# Side-chain edits in a minibinder designed against SirA

Target, the sporulation inhibitor of replication protein SirA from Terrilactibacillus: MSCYRGWVSLRQYIIYLIEEEISKHYFGKERKLYEFFLEAKLDHQPRMKQLIQKQMDYIVRPISYSEISKTLQRHCRCLSHANMFTLNCSKGTSSAKIMIKDKEIKLLSKGHYDAEATFLEILRQYDKHFFAIDYISHQFGWLNPIKDAYYITQ

Starting binder, 92 residues: MRVFSGGLPFRYRGRRYYLALPRKSAILMTLLHLNLLKLAEKTGSEERARKADEIYDAYFNGELVTIDDEELEVIRSALKKNEVPFEIVELA

Predicted starting complex, target first:
């Protein structure tokens, strides 16, 4: 039996830390940013991969493992194993795993939303420019969705 | 296999052209969009920033867009610098 089959009801988010200037340009235009990441995931020829990497380096900030690790452990009682942190809440009815990589965070969540919400709030407080994607349900958005006052002129 | 299977119709100096790209691609249009936004920042022009969005949207909608000298040079330069094959063909 495959590992994926045991995760059928699992929610999965890929979370990027976006450069501030880029966040400013794409706020209110999240679909453009999502379409970029969606296509960037695909299998590409080497020259296109090089272009994608240059664009990723421009759009996405590196994530400090040491700072995120300290922040996670300061704000919740999560279990650490390598680059993964696990949180179980509500007597085991809510669980989440967060994996920290250099340019992305992967968040896996099962059951109720308490554990996932705890991790997401810690990230939101740490930096306002995290962009989260659920590629399966095609949902995406900023962890901090506070609008600037200028949206009325659209 | 086609070398060019996606592109952008545009008007430049009163004539119609087609920017032929290897395929219809959010990657390629993000490259152009970011470079047009840099032009807008360098010139302090909110109008150029709105035009960058218009060019992006026209590409995916298949709509004709008007492009000026500076915008066309930014587009050509971005494609050449990143070794993206392209052609610009005048339409009848």
């Amino acid at each position: 039996m495959s590992c994926y089959r045991g995760w059928v009801s699992l929610r999965q988010y890929i979370i990027y830390l976006i450069e501030e200037e880029i966040s400013k340009h794409y706020f209110g235009k999240e679909r453009k940013l999502y379409e970029f990441f969606l296509e960037a995931k695909l299998d590409h020829q080497p020259r296109m991969k090089q272009l994608i990497q240059k664009q990723m380096d421009y759009i996405v900030r590196p994530i400090s493992y040491s700072e995120i690790s300290k922040t996670l452990q300061r704000h919740c009682r999560c279990l650490s194993h390598a680059n993964m942190f696990t949180l179980n809440c509500s007597k085991g009815t809510s669980s989440a795993k967060i994996m920290i990589k250099d340019k992305e965070i992967k968040l896996l969540s099962k059951g109720h939303y308490d554990a996932e919400a705890t991790f997401l709030e810690i990230l939101r407080q740490y930096d306002k420019h995290f962009f989260a994607i659920d590629y399966i349900s095609h949902q995406f958005g900023w962890l901090n969705p506070i609008k600037d006052a200028y949206y009325i002129t659209q | 296999m086609r070398v060019f299977s996606g592109g952008l119709p545009f008007r430049y100096r009163g004539r119609r052209y087609y920017l032929a790209l290897p395929r219809k691609s959010a990657i390629l249009m993000t490259l152009l969009h970011l470079n047009l936004l840099k032009l807008a920042e360098k010139t302090g022009s909110e109008e150029r920033a709105r035009k960058a969005d218009e060019i992006y949207d026209a590409y995916f909608n298949g709509e004709l867009v008007t492009i000026d000298d500076e915008e066309l040079e930014v587009i050509r330069s971005a494609l050449k610098k990143n070794e993206v094959p392209f052609e610009i063909v005048e339409l009848a």

The site was a mostly helical surface of SirA. The binder's first helix lay across nonpolar target residues, including Phe36, Met48, Leu51 and Ile52, and extended to His25, Tyr26 and Tyr58. The preceding loop met target Glu39, while the second helix faced target Lys29 and Lys32.

All structures were generated by a model, and effects on binding were predicted from them rather than measured. Each variant was made by editing the incumbent, the best binder so far, and was compared with it.

## Leucine 37 to tyrosine and aspartate 53 to alanine

Changing leucine 37 to tyrosine and aspartate 53 to alanine lowered predicted affinity. In the first helix, tyrosine lay against target His25 as leucine had. In the second, alanine gave up a salt bridge to target Lys29, a plausible cost that could not be separated from the tyrosine's effect.

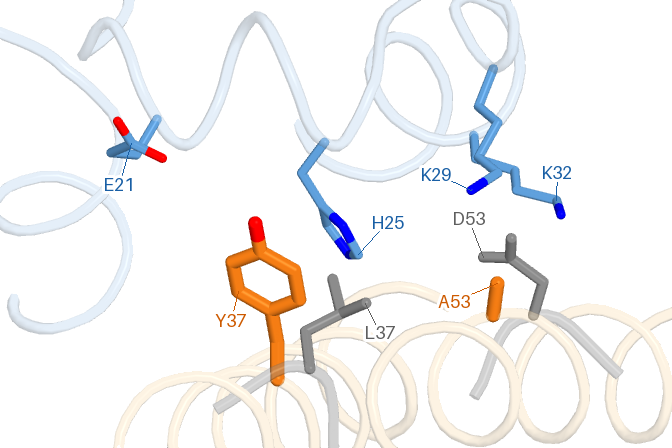
Leucine 37 to tyrosine and aspartate 53 to alanine, with old side chains gray, new ones orange and target residues, including His25 and Lys29, blue. Dashes in these pictures mark polar contacts in a single prediction; the description keeps to bonds found in a majority of the models.

## Isoleucine 27 to asparagine

Isoleucine 27 to asparagine was strongly disfavored by the calculation. Early in the first helix, the isoleucine had nestled among target Phe36, Glu39, Ala40, Met48, Leu51 and Ile52. The variant could not be placed reliably, probably because a polar amide suited this largely hydrophobic pocket poorly.

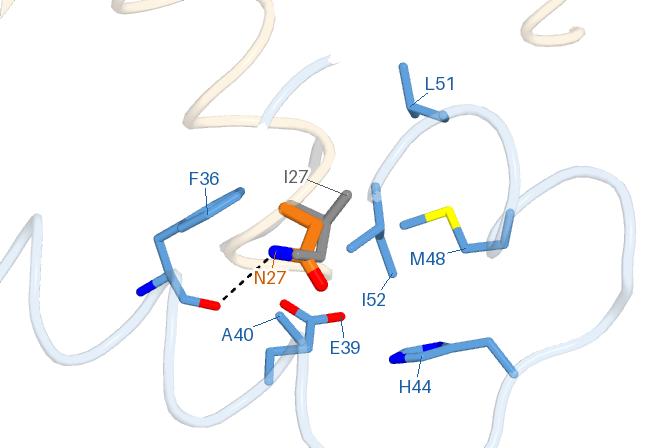
Isoleucine 27 to asparagine, with target Phe36, Met48, Leu51 and Ile52.

## Glutamate 46 to alanine

Glutamate 46 to alanine came out ahead in the prediction, and this variant became the incumbent. Neither residue at this second-helix position touched the target consistently, so the contacts did not explain the gain.

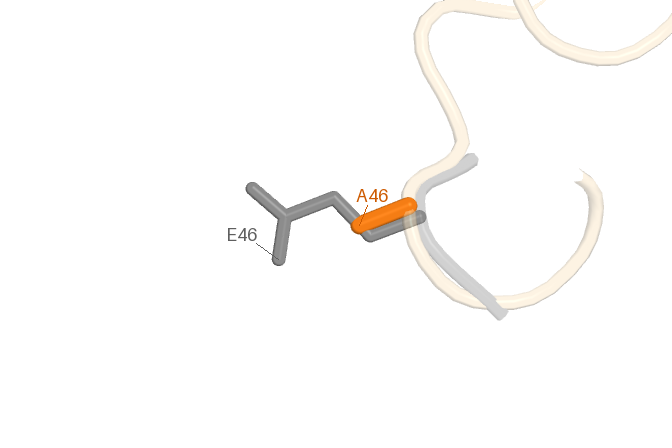
Glutamate 46 to alanine, with no target residue near enough to draw.

## Asparagine 82 to glutamate

Predicted affinity was lower with asparagine 82 to glutamate. This third-helix position stayed against target Leu51 and gained a salt bridge to target Lys54, while binder Arg23 lost its hydrogen bond to target His44. The new ion pair may not have repaid the cost of holding a charge beside a leucine.

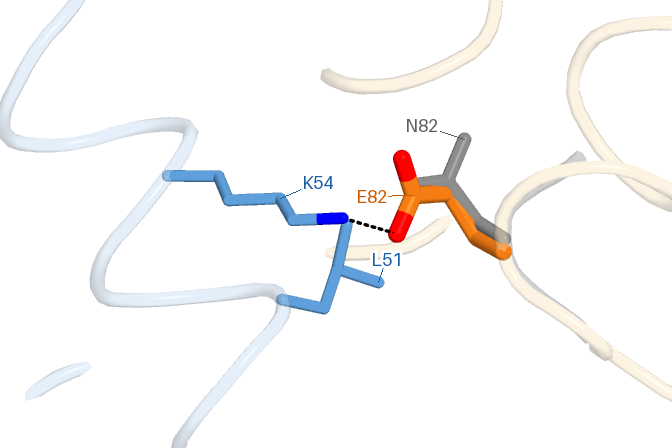
Asparagine 82 to glutamate, beside target Leu51 and Lys54.

## Leucine 28 to isoleucine and leucine 37 to methionine

The calculation favored leucine 28 to isoleucine with leucine 37 to methionine, and both first-helix edits were carried forward. Binder Leu28 had grazed target Met48 and Leu51, whereas isoleucine grazed only Met48. Methionine kept the contact with target His25, and its flexible chain may have fitted the ring better, although neither edit was tested alone. Binder Arg23 again lost its bond to target His44, suggesting that this bond was dispensable.

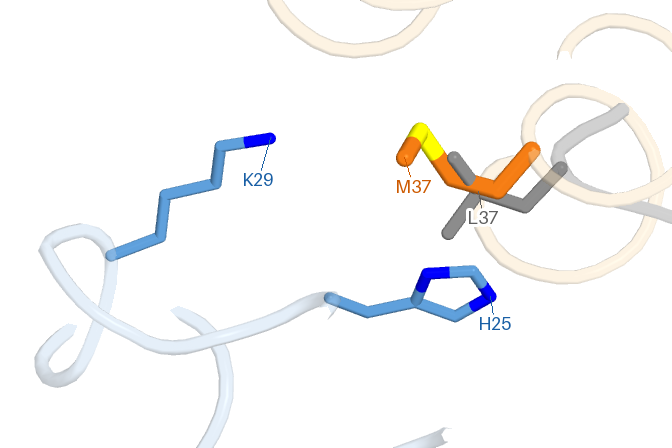
Leucine 37 to methionine, near target His25 and Lys29.

## Arginine 23 to glutamine and tyrosine 56 to leucine

Combining arginine 23 to glutamine with tyrosine 56 to leucine gave much lower predicted affinity. In the incumbent, loop residue Arg23 had no persistent partner, while Tyr56 in the second helix rested against target Lys32. Losing that aromatic surface was a possible cause, but the variant yielded no dependable model of the complex.

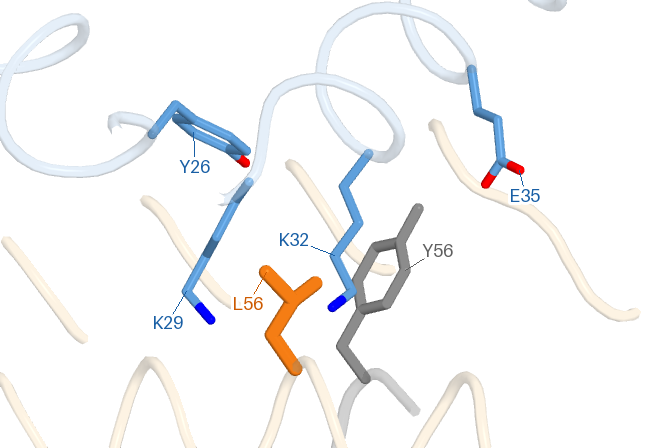
Tyrosine 56 to leucine, with target Tyr26, Lys29, Lys32 and Glu35.

## Arginine 23 to alanine and isoleucine 27 to valine

The variant with arginine 23 to alanine and isoleucine 27 to valine came out behind in the prediction. Position 23 lacked a stable contact before and after. Valine kept most of the pocket contacts and the backbone hydrogen bond to target Gln55 but no longer reached target Ala40, and binder Leu31 lost its packing against target Leu51. Either looser packing or removal of the arginine could have been responsible.

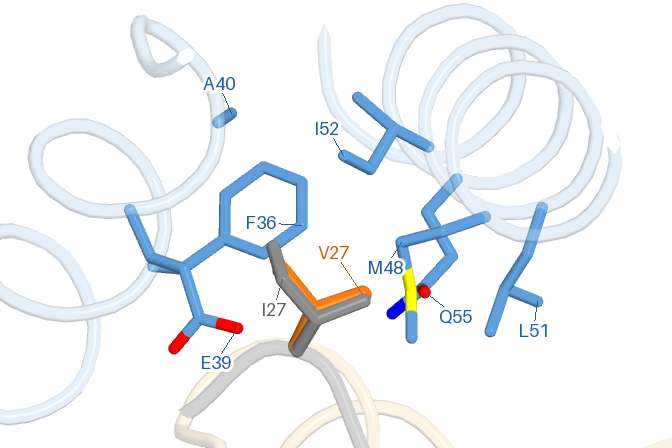
Isoleucine 27 to valine, with target Phe36, Ala40, Leu51 and Gln55.

## Threonine 30 to aspartate and aspartate 57 to glutamate

Threonine 30 to aspartate with aspartate 57 to glutamate was heavily disfavored by the calculation. Binder Thr30 had touched target Phe36 from the first helix, and Asp57 had paired with target Lys32 from the second. No reliable bound arrangement emerged. Because the edit at 57 preserved charge, a new carboxylate against the phenylalanine seemed the likelier problem.

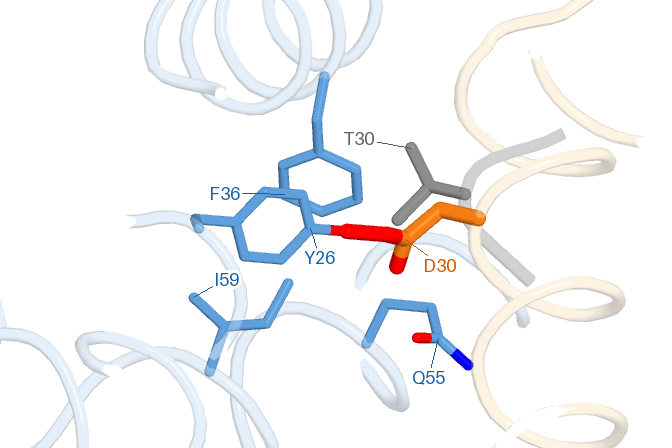
Threonine 30 to aspartate, among target Tyr26, Phe36, Gln55 and Ile59.

## Serine 25 to lysine and alanine 26 to leucine

Predicted affinity was far lower after changing serine 25 to lysine and alanine 26 to leucine. Where the binder's loop entered the first helix, Ser25 and the Ala26 backbone had both hydrogen-bonded to target Glu39, with the alanine against target Glu35. The variant's placement was uncertain, but losing the hydroxyl and adding bulk may have disrupted this close approach.

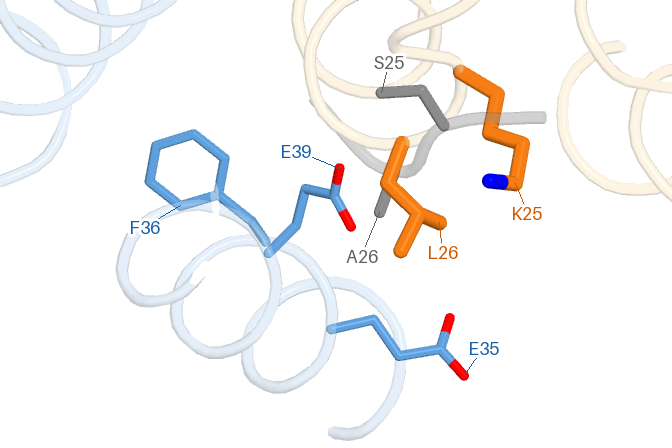
Serine 25 to lysine and alanine 26 to leucine, near target Glu35, Phe36 and Glu39.

## Isoleucine 28 to methionine and proline 85 to threonine

Isoleucine 28 to methionine with proline 85 to threonine fell far behind in the prediction. Methionine made fuller contact with target Met48, while threonine lost the proline's glancing contact with target Arg47. These small differences did not explain the drop, though removing a rigid proline may have loosened its loop.

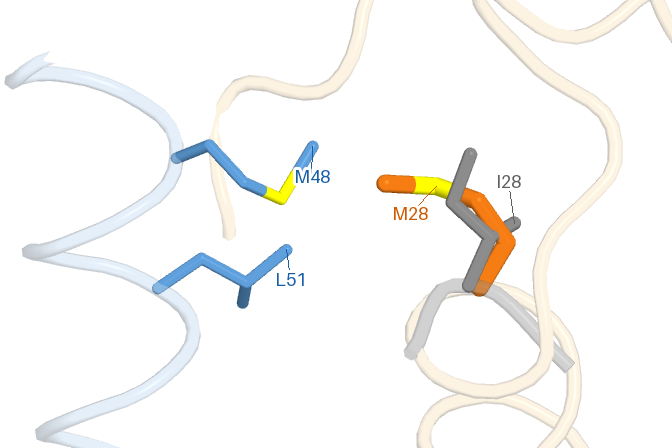
Isoleucine 28 to methionine, beside target Met48 and Leu51.

## Isoleucine 55 to valine

Isoleucine 55 to valine left predicted affinity essentially unchanged, and the incumbent was retained. This second-helix position made no lasting target contact with either side chain, consistent with its tolerance of a slightly smaller one.

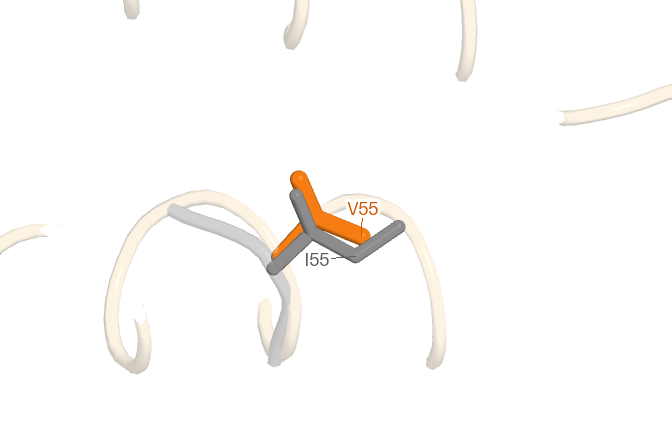
Isoleucine 55 to valine, with no target residue within drawing range.

## Leucine 34 to glutamate

The calculation disfavored leucine 34 to glutamate. From the first helix, leucine had lain against target Tyr26, Tyr58 and Ile59. Glutamate kept both tyrosine contacts and hydrogen-bonded to target His25 and Tyr26, but lost Ile59. The added bonds apparently did not offset reduced hydrophobic packing and the cost of stripping water from a charge.

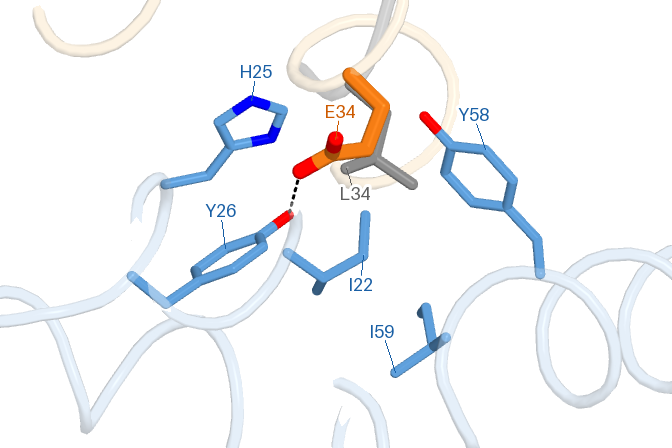
Leucine 34 to glutamate, among target His25, Tyr26, Tyr58 and Ile59.

## Alanine 20 to glycine and isoleucine 27 to valine

With alanine 20 to glycine and isoleucine 27 to valine, predicted affinity was higher, and both edits entered the incumbent. Position 20, in the second strand, had no regular target contact in either form. Valine again kept the pocket contacts except target Ala40, but now binder Arg23 gained a salt bridge to target Asp43 and contact with target Met48.

Valine had come out behind when paired with arginine 23 to alanine, so the accompanying edit appeared to matter. Glycine may have let the nearby loop settle differently, but neither edit could be credited alone.

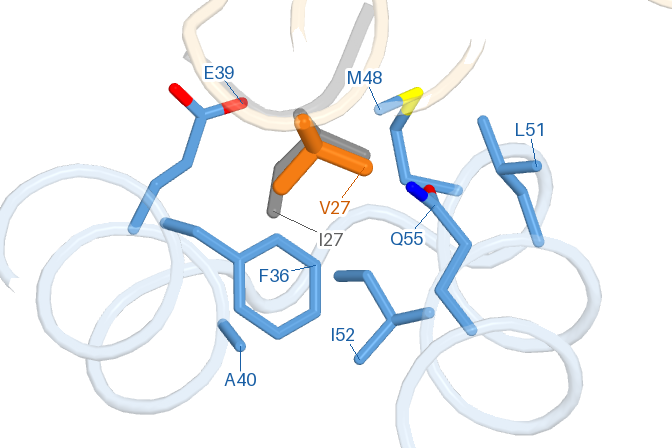
Isoleucine 27 to valine, with target Phe36, Glu39, Met48, Leu51 and Ile52.

## Leucine 31 to methionine and methionine 37 to glutamate

Leucine 31 to methionine with methionine 37 to glutamate was sharply disfavored by the calculation. In the binder's first helix, Leu31 had brushed target Leu51 and Gln55, and its replacement pressed against Gln55. Glutamate stayed against target His25 and added a salt bridge to target Lys29. The contacts gave no clear reason for the loss, although partly burying a charge may have been costly.

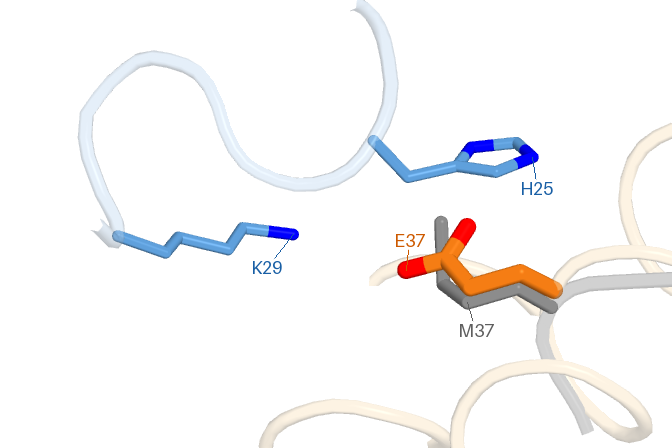
Methionine 37 to glutamate, beside target His25 and Lys29.

## Tyrosine 56 to phenylalanine

Tyrosine 56 to phenylalanine gave much lower predicted affinity. Both rings rested against target Lys32, so the contacts left the result unexplained. Since only the hydroxyl was removed, that group appeared important, perhaps because it suited the charged surroundings.

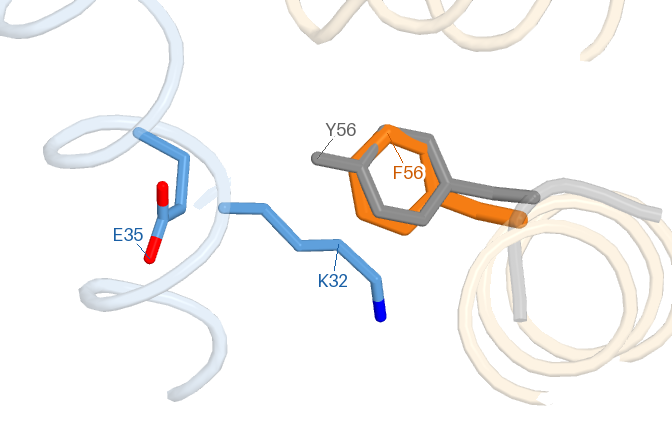
Tyrosine 56 to phenylalanine, near target Lys32 and Glu35.

## Methionine 37 to lysine and glutamate 41 to methionine

The prediction put methionine 37 to lysine with glutamate 41 to methionine far behind the incumbent. Both first-helix positions still touched target His25, but the glutamate's hydrogen bond to it disappeared, and lysine brought a positive charge close to target Lys29. Repulsion and the lost bond probably outweighed a new contact between binder Leu34 and target Ile22.

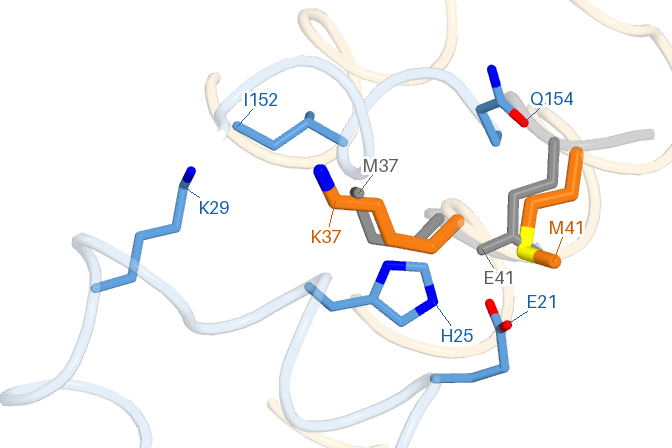
Methionine 37 to lysine and glutamate 41 to methionine, with target Glu21, His25 and Lys29.

## Isoleucine 28 to tyrosine and aspartate 57 to tryptophan

Predicted affinity was far lower for isoleucine 28 to tyrosine with aspartate 57 to tryptophan. Tyrosine turned light contacts with target Met48 and Leu51 into fuller ones, while binder Arg23 lost its contact with Met48. Tryptophan lay against target Lys32 but could not reproduce the aspartate's salt bridge. The extra aromatic surface seemed a poor exchange for these losses.

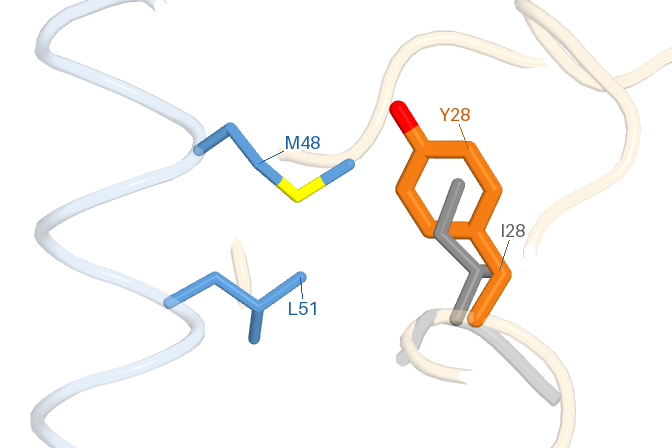
Isoleucine 28 to tyrosine, beside target Met48 and Leu51.

## Serine 25 to proline and alanine 26 to histidine

The calculation strongly disfavored serine 25 to proline with alanine 26 to histidine. Proline lost the serine's hydrogen bond to target Glu39, although histidine and the backbone of binder Val27 formed new ones. Binder Lys24 came against target Glu39 and Met48, while binder Arg23 lost its salt bridges to target Glu39 and Asp43 and its contact with Met48. The loop had apparently adopted a less favorable arrangement.

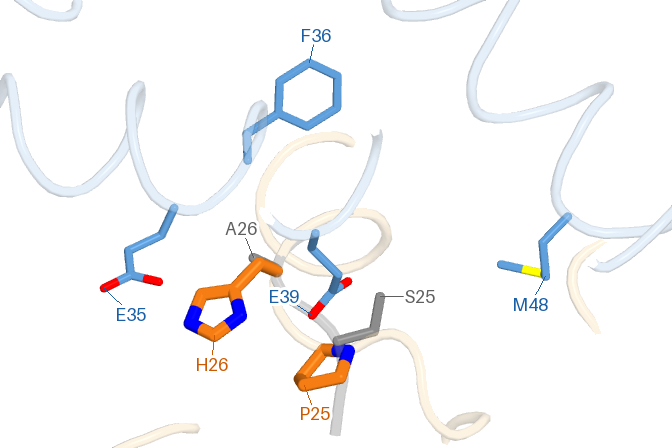
Serine 25 to proline and alanine 26 to histidine, with target Glu35, Phe36, Glu39 and Met48.

## The resulting design

The best design combined alanine 20 to glycine, isoleucine 27 to valine, leucine 28 to isoleucine, leucine 37 to methionine and glutamate 46 to alanine. Its predicted affinity was far higher than that of the starting binder, and its interface was modelled with confidence.

Final binder: MRVFSGGLPFRYRGRRYYLGLPRKSAVIMTLLHLNLMKLAEKTGSAERARKADEIYDAYFNGELVTIDDEELEVIRSALKKNEVPFEIVELA

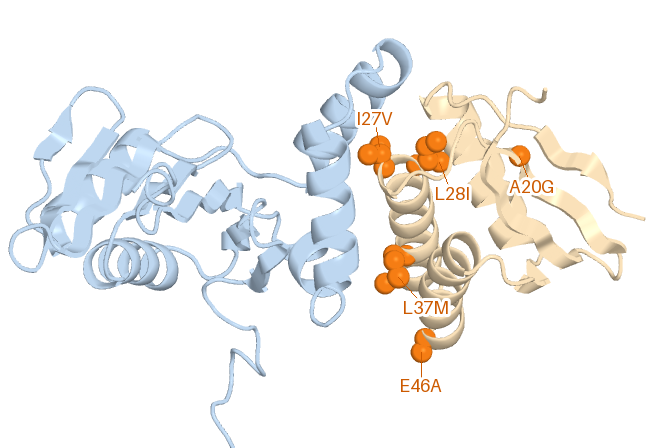
The final complex, with SirA pale blue, the binder pale orange and side chains that differ from the start as orange spheres.

## What the predictions favored against SirA

Along the binder's first helix, the predictions favored a largely nonpolar face: valine or isoleucine at 27 in the pocket around target Phe36, leucine at 34 against target Tyr26, Tyr58 and Ile59, and methionine at 37 against target His25. Uncharged Thr30 and small Ala26 completed this face.

Polar contacts flanked it. Binder Arg23, Ser25 and the Ala26 backbone engaged target Glu39, binder Glu41 bonded to target His25, and binder Asp53 and Asp57 paired with target Lys29 and Lys32, respectively. At binder position 56, tyrosine was strongly preferred to phenylalanine. Positions outside the contact surface also counted, as alanine at 46 showed.

Single edits argued against asparagine at 27 and glutamate at 34 or 82. Paired edits argued, less directly, against bulk or proline at the 25–26 junction, charge at 30 or 37, and removal of the aspartates facing the target lysines. Overall, the predictions favored preserving the nonpolar face and its polar border over adding bonds or bulk at their expense.